Client: The target is an ABM domain-containing protein from Leptospira, with this sequence: MISATFLFKQFASDPVFESLDQSIENFVTNHPEYLGRDQWSNQEKGILAVVYYFKSEKGLEALKDFSDHKTAKLNHAQWYEGYQVIISQVIKSYGNGKLEHVTNRKL
The starting nanobody is: QVQLVESGGALVQPGGSLRLSCAASGFTLDKGVLRWYRQAPGKEREWVAGMIVVLNFTSYEDSVKGRFTISRDDARNTVYLQMNSLKPEDTAVYYCNVRLGRDYWGQGTQVTVSS

Consultant: Every structure and binding outcome here comes from computation, and nothing has been measured.

Client: Numbering sequentially along each chain, what does L55→D in the nanobody's CDR2 do?

Consultant: Predicted binding is reduced. The edit trades a hydrophobic side chain for a negative charge, but neither version docks reliably, so no contact explains the drop. The starting design remains the template, the best so far, on which each mutant is built.

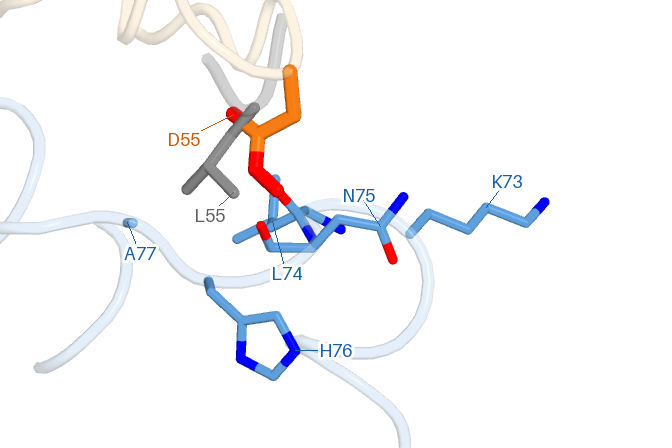
L55→D near target K73, L74 and N75, with the old binder overlaid on the new pose, the old side chain gray, the new one orange and target residues blue. Each close-up shows one of several predicted models, with close polar atoms joined by dashes; the discussion ignores those that don't recur across predictions.

Client: What about two aromatics in CDR2, V54→F and L55→Y?

Consultant: This mutant also reduces predicted binding. The rings add bulk to the loop, and the binder still finds no dependable position on the target.

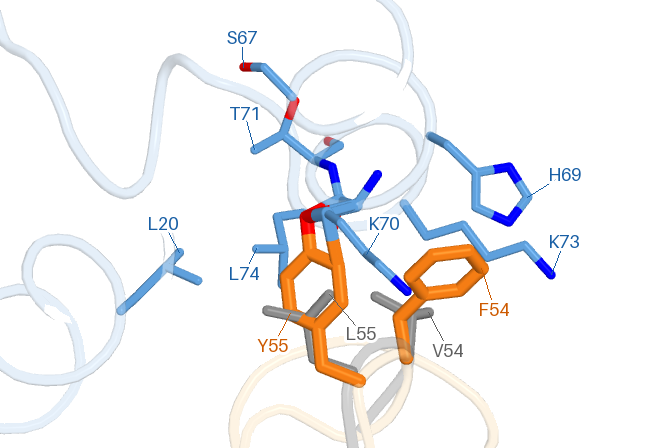
V54→F and L55→Y near target L20, K70, T71 and L74, with the old binder overlaid on the new pose.

Client: And R35→N in CDR1, G50→Q in CDR2 and G101→E in CDR3?

Consultant: Together they lower predicted binding. A positive charge goes and two glycines gain polar side chains, but with docking still uncertain I cannot say which matters.

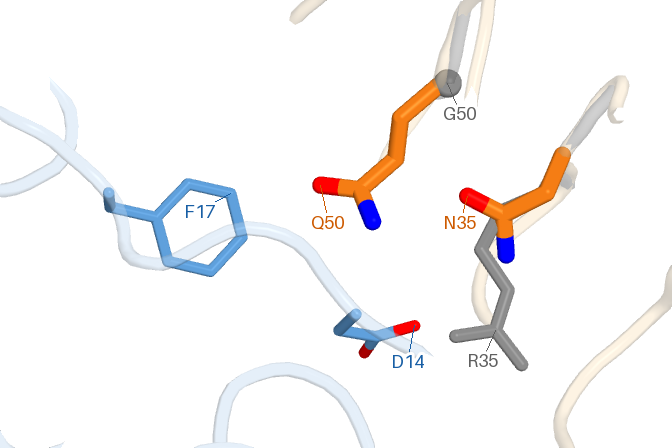
R35→N and G50→Q near target D14 and F17, with the old binder overlaid on the new pose.

Client: How do I52→M and V54→L fare?

Consultant: Predicted binding falls. Both keep CDR2 hydrophobic while giving up a branch next to the backbone, and no trustworthy interface emerges.

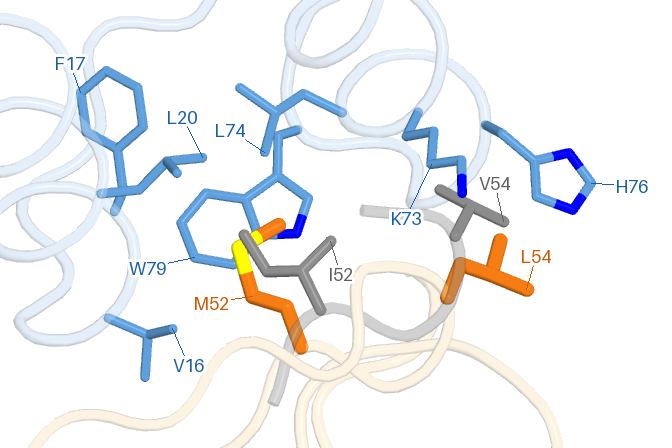
I52→M and V54→L near target V16, L20, L74 and W79.

Client: What about I52→V with S59→W, both in CDR2?

Consultant: The pair reduces predicted binding. One side chain shrinks and the other grows considerably, and the placement stays too uncertain to suggest a cause.

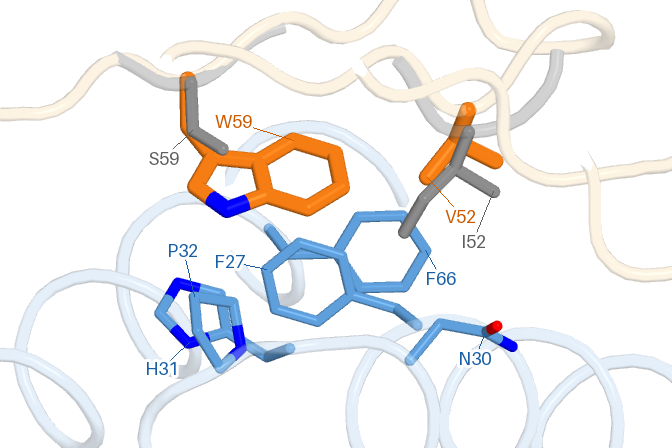
I52→V and S59→W near target F27, H31 and F66, with the old binder overlaid on the new pose.

Client: And G50→K, F57→L and S59→G in that loop?

Consultant: Predicted binding is lower here too. Adding a charge while removing a ring and a hydroxyl yields no reliable complex, so the starting design is still the template.

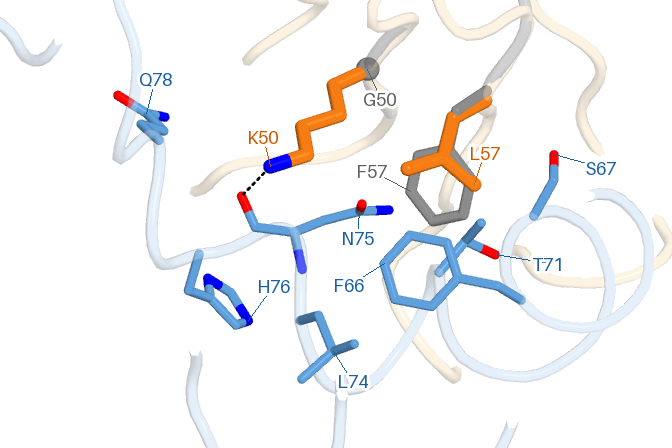
G50→K and F57→L near target F66, T71 and L74, with the old binder overlaid on the new pose.

Client: What happens with I52→V and L55→G?

Consultant: Predicted binding is greatly improved, and this becomes the template. The binder now docks confidently, with its V52 against the target's helical residues T71, N75 and W79, and its G55 just grazing T71. Glycine may let CDR2 bend or approach more closely than leucine allows, though this mutant cannot separate the two edits.

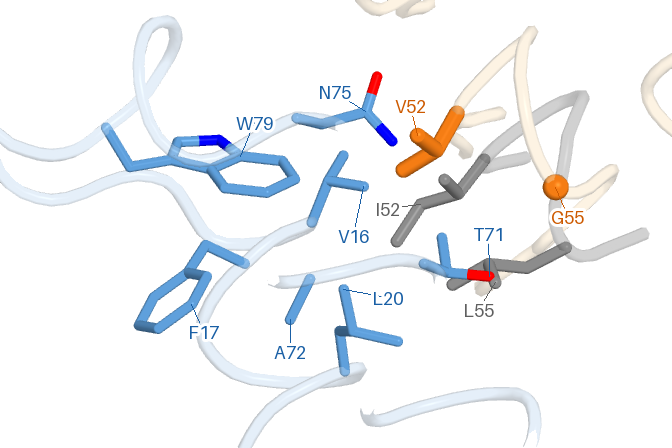
I52→V and L55→G near target T71, N75 and W79.

Client: From there, what does R35→F do alone?

Consultant: It improves predicted binding and is carried forward. The binder's R35 forms a salt bridge with D14, in a target loop, and rests against target V16. Phenylalanine gives up the bridge but lies against both residues, while binder F57 gains contact with V16 and binder R99 with D14. I infer that a flat, nonpolar ring beside V16 is worth more than a charge pair from this position.

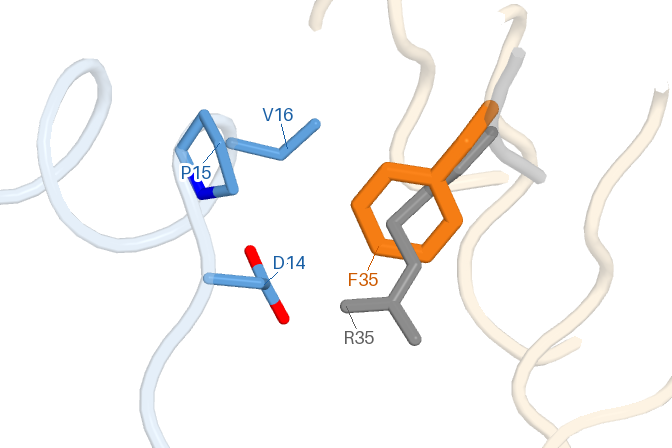
R35→F near target D14, P15 and V16.

Client: What about enlarging CDR2 with G50→L, V52→L and F57→W?

Consultant: Predicted binding drops sharply, and reliable docking is lost. In the template, G50 skims target V16, V52 meets T71, N75 and W79, and F57 covers V16, S19, L20 and D68. Extra bulk may crowd this surface, but no single edit can be blamed.

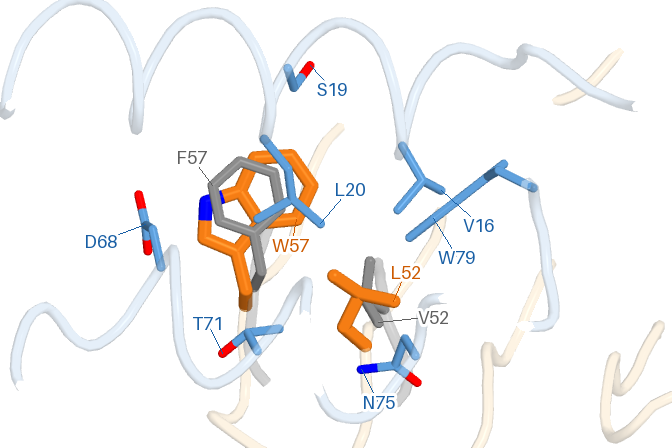
V52→L and F57→W near target V16, L20, D68 and W79.

Client: And V54→I with G55→N?

Consultant: There is a large reduction in predicted binding. The template's V54 leans on target L74 and makes a backbone hydrogen bond to N75, with G55 close to T71. The mutant has no dependable pose, perhaps because either larger residue disturbs that close approach.

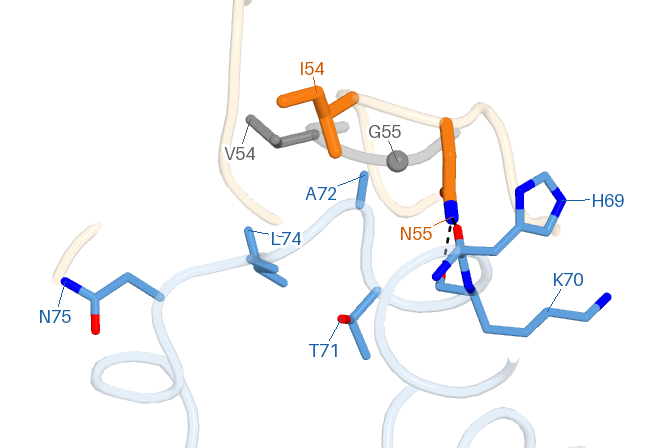
V54→I and G55→N near target T71, L74 and N75.

Client: What do L29→S in CDR1, V52→I in CDR2 and L100→K in CDR3 give?

Consultant: Improved predicted binding, so all three enter the template. The restored isoleucine keeps valine's contacts with target T71, N75 and W79 and also reaches V16 and L20, although binder R99 stops packing closely against D14. Positions 29 and 100 make no consistent target contact before or after. Better filling of the hydrophobic patch is a plausible reason, but the isoleucine is not tested alone.

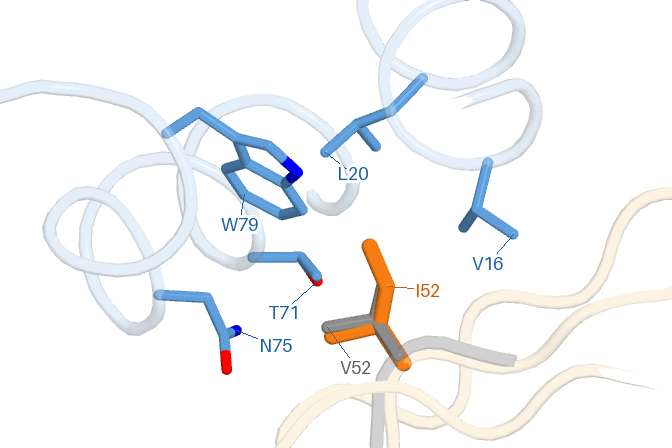
V52→I near target V16, L20, T71, N75 and W79.

Client: What if F35→R and G55→L restore those starting residues?

Consultant: Predicted binding is greatly reduced, and the template stays. R35 regains its salt bridge to target D14 and still touches V16. Where glycine only brushes T71, L55 presses on target L20, K70, K73 and L74. The binder shifts, separating its I52 from T71 and N75 and its V33 from Q78. Leucine's new contacts may come at the expense of the central ones, though arginine could share responsibility.

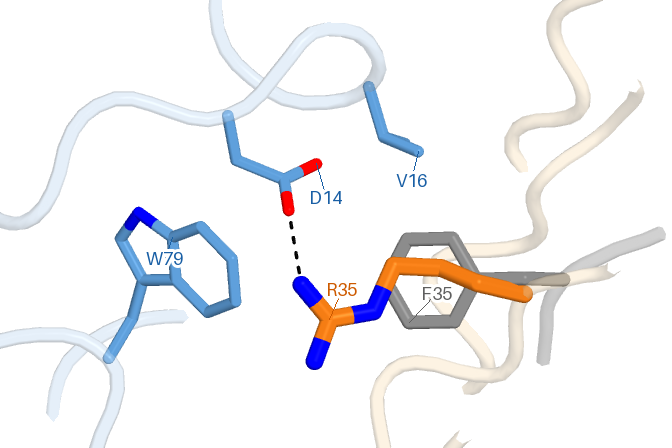
F35→R near target D14, V16 and W79.

Client: How does G50→N do by itself?

Consultant: It cuts predicted binding steeply, leaving no reliable pose. The binder's G50 sits right by target V16, so there is probably little room for a side chain. That fits the mutants carrying glutamine, lysine or leucine here, although they include other edits.

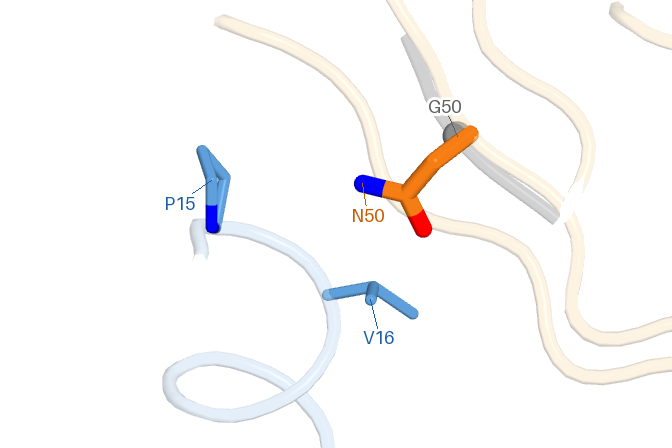
G50→N near target P15 and V16.

Client: And V33→D in CDR1 with R99→L in CDR3?

Consultant: Predicted binding is much reduced, and docking becomes uncertain. The template's V33 nestles against target V16 and Q78, while its R99 forms a salt bridge with D14. The mutant puts a negative charge by a nonpolar residue and removes D14's positive partner, and either could be costly.

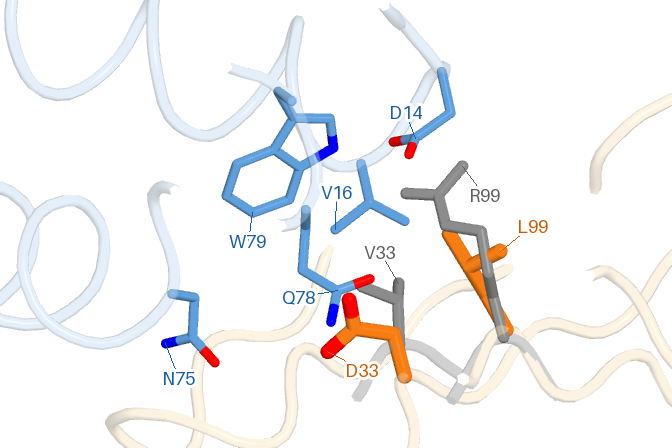
V33→D and R99→L near target D14, V16 and Q78, with the mutant overlaid on the template's pose.

Client: What about F35→M and I52→F?

Consultant: Predicted binding declines greatly, though both positions keep their partners. M35 touches target D14 and V16 and adds P15, and F52 meets the same residues as isoleucine. Elsewhere, binder V33 trades Q78 for D14, and binder R99 swaps its salt bridge for a hydrogen bond to the target's S13 backbone. The new shapes may unsettle their neighbors, but the contacts only partly explain so large a loss.

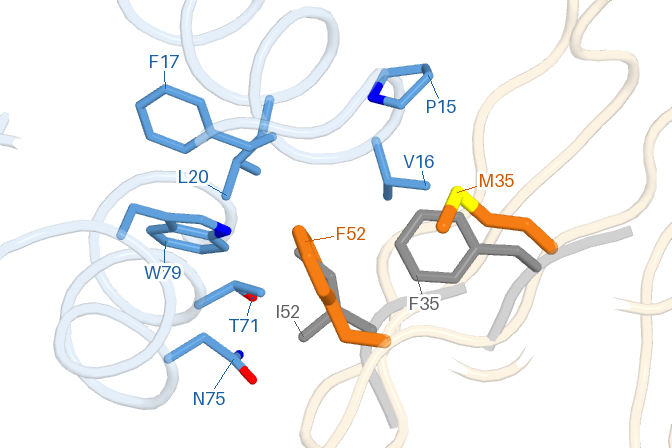
F35→M and I52→F near target P15, V16, L20 and W79.

Client: What does I52→D do alone?

Consultant: The result is greatly reduced predicted binding, with no credible pose. Isoleucine sits among target V16, L20, T71, N75 and W79. Aspartate offers less nonpolar surface there, and burying its charge would probably be expensive.

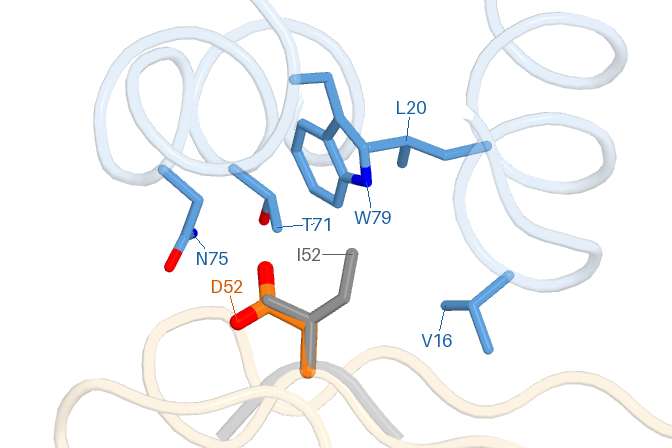
I52→D near target V16, L20, T71, N75 and W79, with the mutant overlaid on the template's pose.

Client: And the opposite charge, I52→R?

Consultant: That also greatly reduces predicted binding. The binder docks differently, with R52 against target F11 and W79 and hydrogen bonded to the Q78 backbone. Of isoleucine's partners only W79 remains, suggesting that the patch suits neither charge.

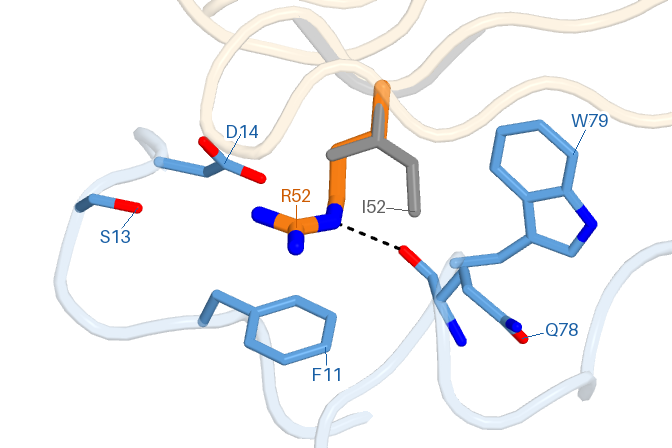
I52→R near target F11, Q78 and W79, with the old binder overlaid on the new pose.

Client: Which design is best overall?

Consultant: The template carrying L29→S, R35→F, L55→G and L100→K, with position 52 back to isoleucine. Its predicted binding is greatly improved over the start, and its modelled interface is confident.
Its sequence is: QVQLVESGGALVQPGGSLRLSCAASGFTSDKGVLFWYRQAPGKEREWVAGMIVVGNFTSYEDSVKGRFTISRDDARNTVYLQMNSLKPEDTAVYYCNVRKGRDYWGQGTQVTVSS

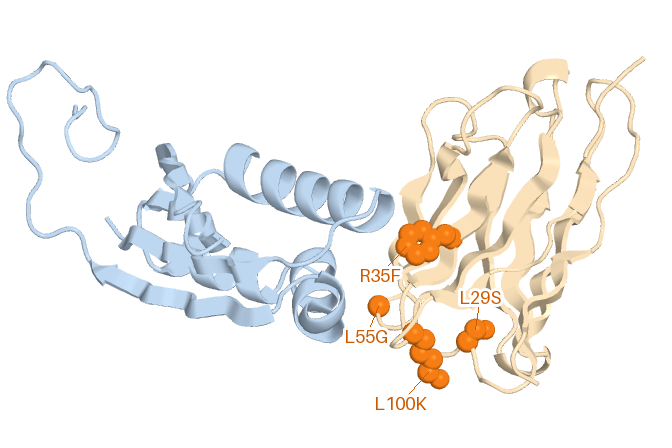
The whole final complex, with the target pale blue, the binder pale orange and side chains that differ from the start as orange spheres.

Client: So what does this target want from a binder?

Consultant: The predictions favor nonpolar cover for a mostly helical surface around target V16. The binder's I52 is central, a medium-sized, branched side chain spanning V16, L20, T71, N75 and W79. Around it, aromatic F35 covers D14 and V16, framework W47 covers P15 and V16, and F57 extends to S19, L20 and D68. Compact V33 reaches Q78, and V54 meets L74 while its backbone bonds to N75. Positively charged R99 pairs with target D14.

They also favor glycine at binder positions 50 and 55, apparently to allow a close fit. The clearest things to avoid are either charge at 52, a side chain at 50, and arginine in place of the ring at 35. Combined edits also caution against bulk at 52, 54, 55 and 57, a charge at 33, and removing the charge at 99.